Designing a minibinder against an Smr domain-containing protein

A phenylalanine on a surface loop was the most distinctive residue of this site, offering its aromatic ring to a binder amid several charged side chains. The target was an Smr domain-containing protein from Oscillospiraceae, possibly a single domain of the full protein, and the binder was a helical minibinder of 69 residues. Every structure and every effect on binding described here was a computed estimate, and none was measured.

Target sequence: MKAITRELNLELGRPTADEALRRLEAELEAARHMNTPLLKLIHGYGSSGKGGRIRTASRKYLLAQQEKGRIAAVVPGERFTIFDETTRRALQQYPHLRQDRDLERENMGVTFVFMRRF

Starting binder: QRRRERLSEDLRAFLYELFEAKLRDPDEDPERLLAIFKKWRREFGNEENAEIDEALLRRIEERVRRQQQ

Predicted starting complex, target first:
Amino acid sequence: MKAITRELNLELGRPTADEALRRLEAELEAARHMNTPLLKLIHGYGSSGKGGRIRTASRKYLLAQQEKGRIAAVVPGERFTIFDETTRRALQQYPHLRQDRDLERENMGVTFVFMRRF
Amino acid sequence: QRRRERLSEDLRAFLYELFEAKLRDPDEDPERLLAIFKKWRREFGNEENAEIDEALLRRIEERVRRQQQ
Repeated sequence: MKAITRELNLELGRPTADEALRRLEAELEAARHMNTPLLKLIHGYGSSGKGGRIRTASRKYLLAQQEKGRIAAVVPGERFTIFDETTRRALQQYPHLRQDRDLERENMGVTFVFMRRF
Repeated sequence: QRRRERLSEDLRAFLYELFEAKLRDPDEDPERLLAIFKKWRREFGNEENAEIDEALLRRIEERVRRQQQ
């Protein structure tokens, strides 16, 4: 059984930001229960007139959770590069991330959530 | 407490392979690759790898020149 990235598309069904947040909250709770070490959130970045509301809400919520100690680290896709220290440590801990299509792409539409310290 | 560690040998080898793969990728913008590699040298270069880094730099620069033809 490999430790896997749980990929979550928060835009599925064209939800409101509030609906997306409730789904994210449920998925983080499931990840804690199942000991899922890593989630990859797909939330977009606002090519529409809504300005990336799901991205903004999700990242704000995640930072609050990190401050509360409920998640270990949050790496926005635009910081998923070899120049980010957290990313480098993640690439050592989770070698499968070396093959992730978004590495070095500065994809503002994704966010990586690490549930465990490394 | 945590001690800061330099790049592991394994990660450095992976990063060299990443640069090699980007050199082979016809869709990769060579000027962007050059900028990234120069930044990488500034942040992670060392005497032990200087000859390797210089050789790779010259290959990237050559690709930039060929793009301009």

The target's ring, Phe83, shared its loop with Ile82. Nearby lay a helical stretch bearing Glu85, Arg88, Leu91, Gln92 and Arg98, and another loop bearing Leu103, Glu104 and Arg105.

In the starting model, the binder's second helix met the Phe83 loop: Ile36, Lys39 and Phe44 lay against the ring, and Trp40 against Ile82. From the binder's first helix, Asp10, Leu11 and Phe14 faced the target's helical stretch, Leu15 touched Ile82, and Lys22 sat near the like-charged Arg105. Each round made an edit to the working design, meaning the best binder found up to that point.

1. Modeling suggested that, upon Glu43Lys, the binder retained its affinity for the target. Glu43, in the binder's second helix, only grazed the target's Phe83, and the lysine brushed both Phe83 and Arg88. Reversing a charge mattered little, presumably because neither side chain was closely engaged. The edit was not kept.

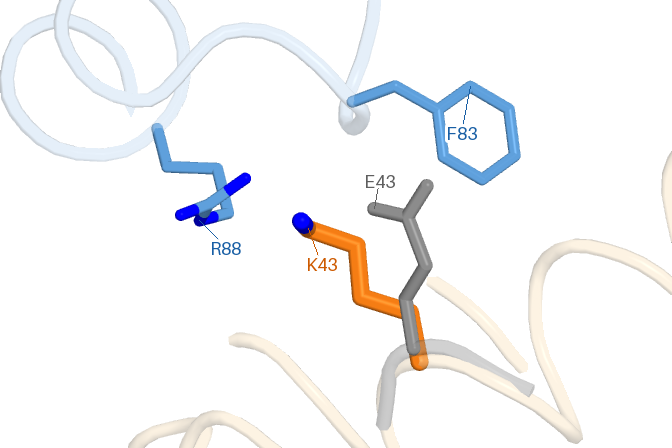
Glu43Lys near the target's Phe83 and Arg88, with the old side chain in gray, the new one in orange and target residues in blue. In every panel, a dashed line is a polar contact in that particular model; only those that persist from model to model count as bonds in the text.

2. Ser8Tyr seemed, in the prediction, to hurt binding. Ser8, in the loop leading into the binder's first helix, had formed a hydrogen bond with the target's Gln92. With tyrosine, the binder could not be placed reliably. Both residues carry a hydroxyl, but tyrosine holds it at the far end of a bulky ring, which may not have fitted there. Ser8 stayed.

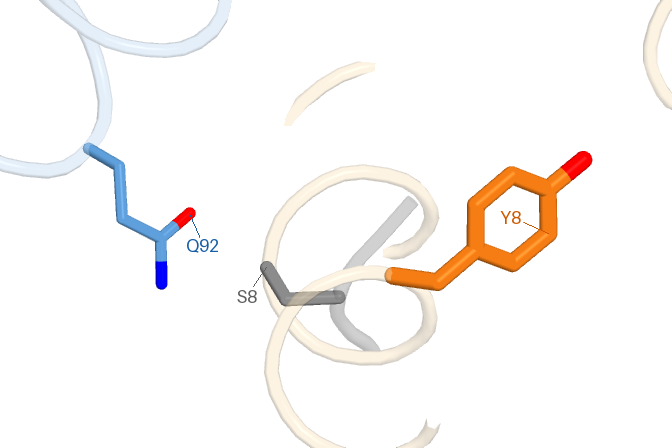
Ser8Tyr beside the target's Gln92.

3. The Lys39Met mutant was expected to bind less avidly than the working design. Lys39, in the binder's second helix, had rested against the target's Phe83, whereas the methionine variant gave no dependable arrangement of the complex. Methionine has similar reach but no charge. Since a cation can attract the face of an aromatic ring, the lost charge was a possible cause, and lysine was retained.

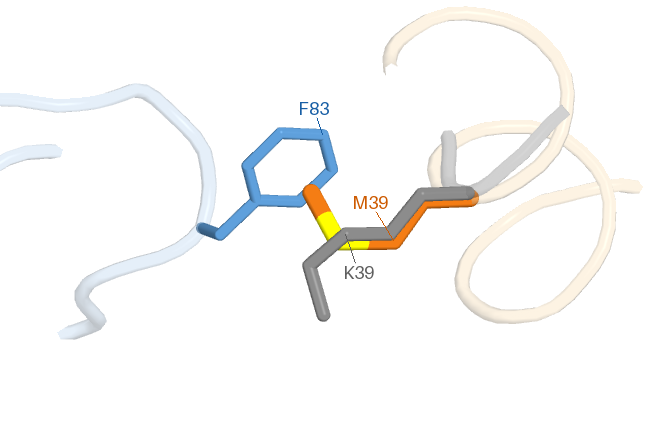
Lys39Met and the target's Phe83, with the variant laid onto the earlier design's pose.

4. Upon Glu43His, the complex was predicted to form less readily. The histidine gave up the glutamate's faint touch on the target's Phe83 and found no lasting partner, although elsewhere the binder's Arg32 gained a salt bridge with the target's Glu106. Lysine had been tolerated at this second-helix position, so a long, flexible side chain perhaps suited it better than a ring. The edit was dropped.

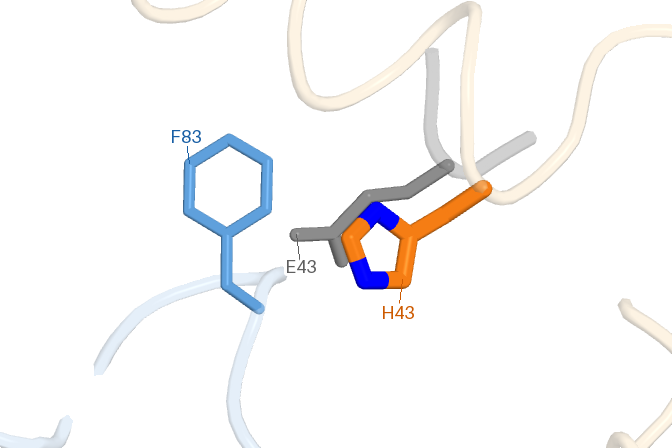
Glu43His near the target's Phe83.

5. Modeling suggested that Glu28Ser cost the binder affinity. Glu28 lay in the loop between the binder's first two helices and had no persistent contact with the target, yet the serine variant's position on the target was uncertain. The contacts did not explain this result. The working design kept its glutamate.

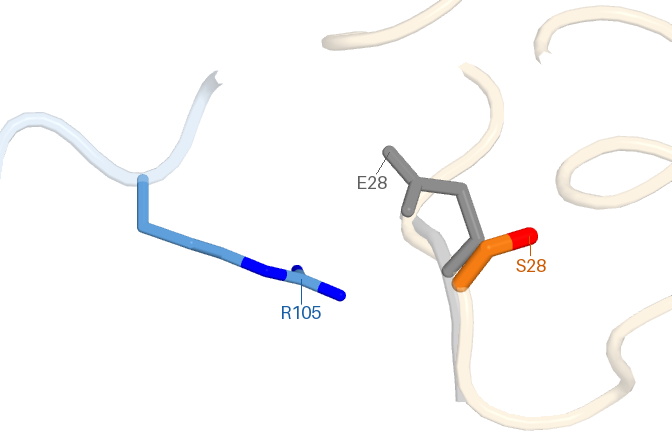
Glu28Ser and the target's Arg105, with the variant laid onto the earlier design's pose.

6. Leu18Asn appeared to weaken predicted binding. Leu18, in the binder's first helix, had only skimmed the target's Glu104, and with asparagine no trustworthy placement emerged. Asparagine is polar and a poorer helix former than leucine, so it may have unsettled the helix or its nonpolar face. Leucine remained.

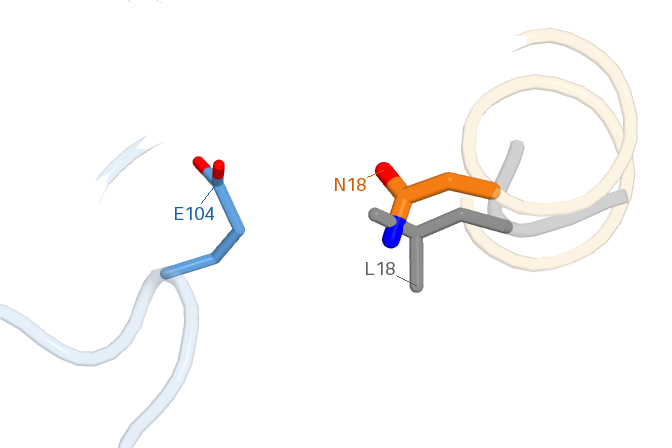
Leu18Asn near the target's Glu104.

7. The Phe44Tyr mutant was computed to hold the target less tightly than the working design did. Phe44, in the binder's second helix, had nestled against the target's Phe83 and Arg88; the tyrosine variant could not be docked with any certainty. The only chemical difference was a hydroxyl, which suggested that the spot had little room for an extra polar group. The edit was set aside.

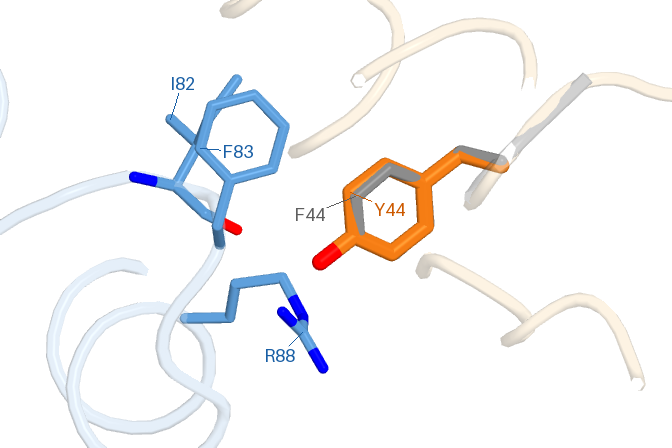
Phe44Tyr with the target's Ile82, Phe83 and Arg88, the variant laid onto the earlier design's pose.

8. Upon Asp10Gln, the modeled complex formed about as readily as before. Asp10, in the binder's first helix, had made a salt bridge with the target's Arg98, while the glutamine merely brushed Gln92. The binder also shifted: its Phe14 left the target's Leu103 and met Leu91, its Leu11 lost Leu91, and its Arg32 came against the like-charged Arg105. The salt bridge thus looked dispensable, at least when the binder could resettle. Asp10 was left in place.

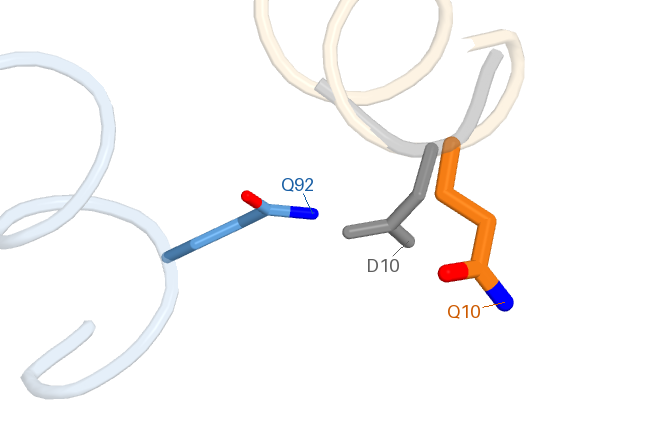
Asp10Gln and the target's Gln92, with the old binder laid onto the new pose.

9. Modeling indicated that, upon Lys39Val, the binder lost affinity. Where lysine had lain along the target's Phe83, valine left the binding arrangement in doubt. Valine is short, branched and ill suited to helices, and like methionine it is uncharged. Together the two variants suggested that a nonpolar side chain alone did not satisfy this position. The edit was discarded.

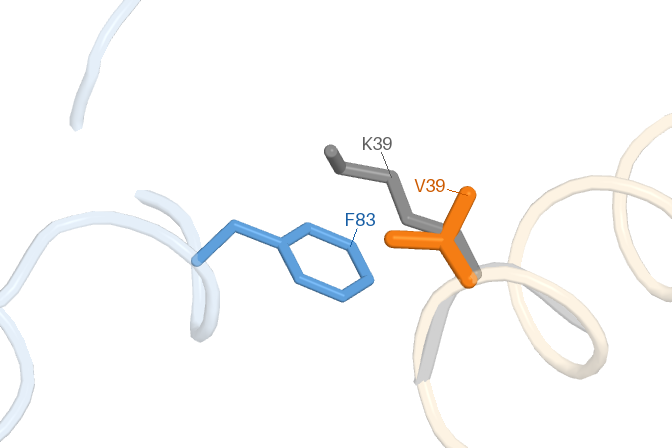
Lys39Val and the target's Phe83, with the variant laid onto the earlier design's pose.

10. Lys39Arg seemed to help binding in the model. Arginine lay against the target's Phe83 just as lysine had, so the partner was unchanged. It preserves the length and positive charge while adding a flat guanidinium group that can stack on an aromatic ring. A better cation–π interaction was a plausible reason, and it would also fit the losses with uncharged methionine and valine. Arg39 entered the working design.

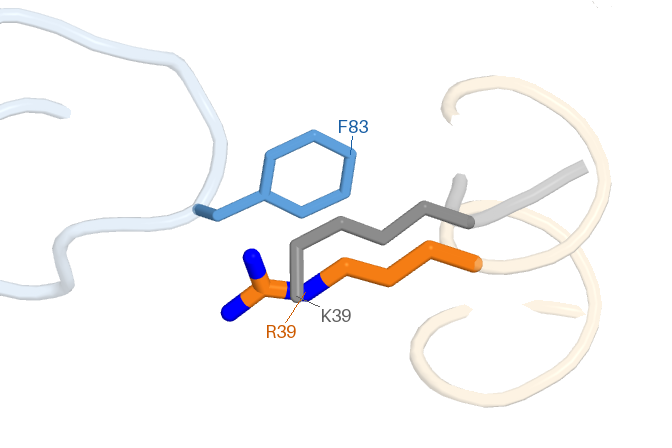
Lys39Arg beside the target's Phe83.

11. The Leu18Met mutant was expected to bind about as well as the working design, which now carried Arg39. Leu18 lightly touched the target's Ile82 and Glu104, and methionine settled more fully against Glu104, to no evident benefit. Read alongside the asparagine result, this suggested that the position accepted nonpolar, helix-friendly residues without demanding one exact shape. The edit was not adopted.

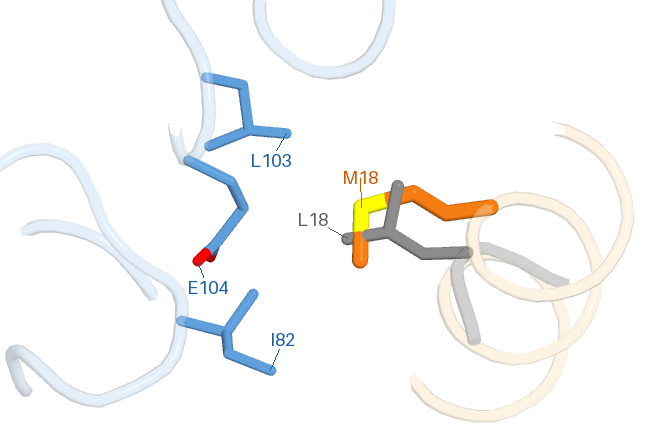
Leu18Met among the target's Ile82, Leu103 and Glu104.

12. Upon Phe44Ser, the complex was predicted to form far less readily. Serine lost the phenylalanine's contact with the target's Phe83 and scarcely reached Arg88. Elsewhere the binder's Glu43 gained a salt bridge with Arg88, and its Glu5 no longer sat near the like-charged Glu85, but these changes did not make up the loss. With tyrosine also disfavored, the position appeared to need a large, wholly nonpolar side chain. Phe44 stayed.

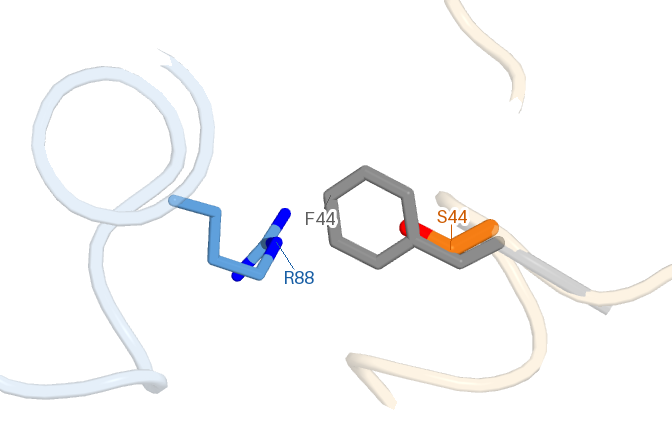
Phe44Ser and the target's Arg88, with the old binder laid onto the new pose.

13. Modeling suggested that, upon Leu11Glu, the binder gained a great deal of affinity. Leu11, in the binder's first helix, had leaned on the target's Arg88, Leu91 and Gln92; glutamate instead formed a salt bridge with Arg88. The binder shifted, bringing its Leu7 against Arg88 and its Phe14 against Leu91 and Gln92. It gave up the bridge from Asp10 to Arg98, along with the contacts of Phe14 with Leu103 and of Phe44 with Arg88. The gain probably came from pairing the arginine's charge while neighbors took over the leucine's packing, though the two effects could not be separated. Glu11 was carried forward.

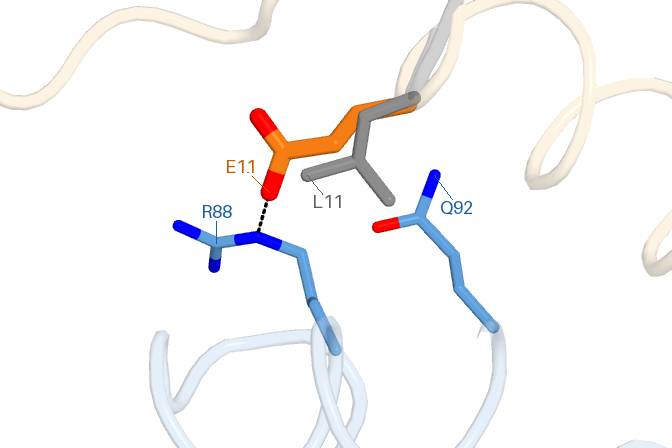
Leu11Glu with the target's Arg88 and Gln92, the old binder laid onto the new pose.

14. Glu5Gln seemed not to matter for predicted binding. Glu5, in the binder's N-terminal loop, had no steady partner in this comparison, while glutamine formed a hydrogen bond with the target's Arg88. An exposed hydrogen bond from a loop competes with water and may add little, particularly to an arginine already paired with the binder's Glu11. The working design was unchanged.

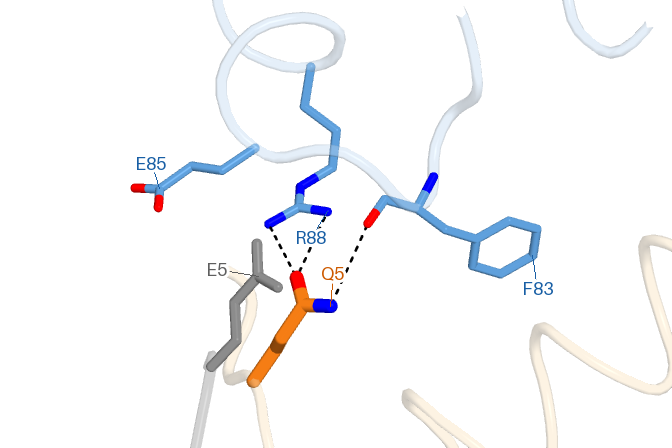
Glu5Gln near the target's Phe83, Glu85 and Arg88.

15. The Glu5Asp mutant was expected to bind much as the working design did. Aspartate kept the negative charge on a shorter side chain, and neither residue held a lasting contact with the target here. This loop position therefore seemed indifferent among the polar residues tried, and Glu5 was retained.

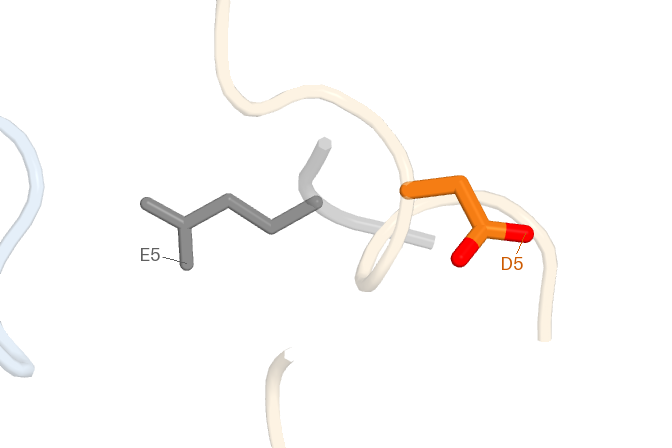
Glu5Asp, with the old binder laid onto the new pose and no target residue close enough to draw.

16. Upon Phe14Met, the computed complex formed more readily. In the binder's first helix, both the old and the new side chain lay against the target's Leu91, Gln92 and Arg98. The list of partners therefore did not explain the gain, but a slender, flexible methionine may have followed this surface more closely than a rigid ring. Met14 joined the working design.

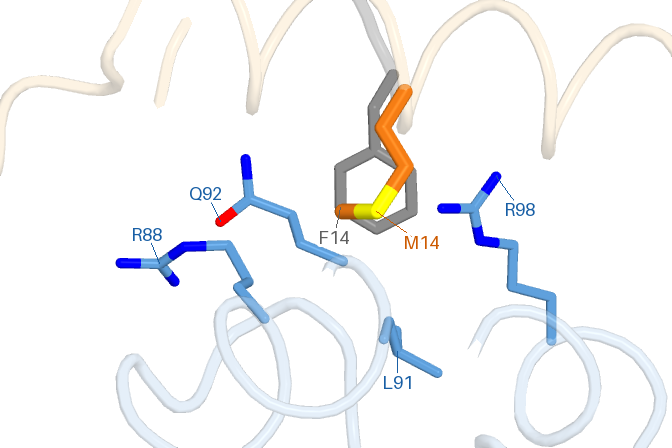
Phe14Met among the target's Arg88, Leu91, Gln92 and Arg98.

17. Modeling suggested that Arg63Lys left affinity about where it was. The position lay in the binder's third helix, and neither side chain engaged the target. Exchanging one positive residue for another away from the interface gave little reason for a change, and the edit was not kept.

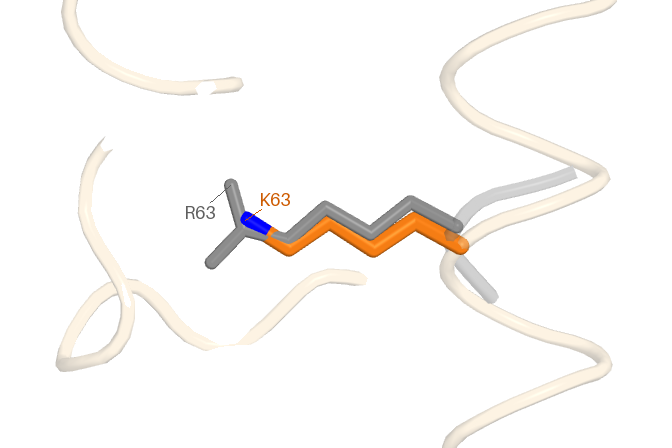
Arg63Lys, with no target residue close enough to draw.

18. Glu31Ala appeared to make no real difference to modeled binding. Although Glu31 belonged to the binder's second helix, it made no sustained contact with the target, and neither did alanine. Alanine sits comfortably in helices, and the lost charge was apparently not needed. Glu31 remained.

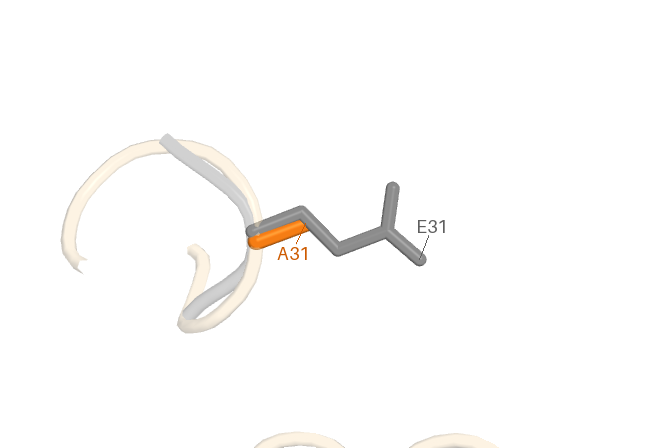
Glu31Ala, with no target residue close enough to draw.

The best design overall was Lys39Arg/Leu11Glu/Phe14Met. It was predicted to bind far better than the starting binder, and its interface was modeled with confidence.

Final binder: QRRRERLSEDERAMLYELFEAKLRDPDEDPERLLAIFKRWRREFGNEENAEIDEALLRRIEERVRRQQQ

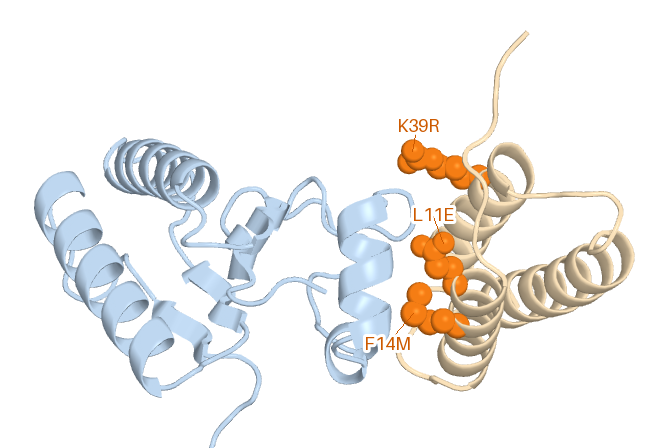
The final complex, with the target in pale blue, the binder in pale orange and the side chains that differ from the start as orange spheres.

Taken together, the predictions favored a binder that surrounded the target's Phe83. In the final model the binder's Ile36, Arg39, Trp40, Glu43 and Phe44 all met that ring, while Leu15 and Phe19 covered the adjacent Ile82. Position 39 did best with a long, positive side chain, arginine above lysine, and position 44 with phenylalanine. Ile36, Trp40, Leu15 and Phe19 were never edited, so their roles rested on modeled contacts alone.

Along the target's helical stretch, the predictions favored glutamate at binder position 11 to pair with Arg88, with Leu7 lying against the same arginine, and a flexible, nonpolar methionine at 14 against Leu91, Gln92 and Arg98. Position 18, which finished against the target's Arg98 and Leu103, suited leucine or methionine. At the rim, the binder's Arg32 formed a hydrogen bond with the backbone of Glu104, despite lying against the like-charged Arg105. Glu5 reached the target's Arg88 in the final model, close to the like-charged Glu85, but edits there had changed little.

The predictions argued against methionine or valine at binder position 39, serine or tyrosine at 44, histidine at 43, asparagine at 18, tyrosine at 8 and, for unclear reasons, serine at 28. Above all, they favored keeping Phe83 enclosed by nonpolar and cationic side chains while giving Arg88 a well-placed acidic partner.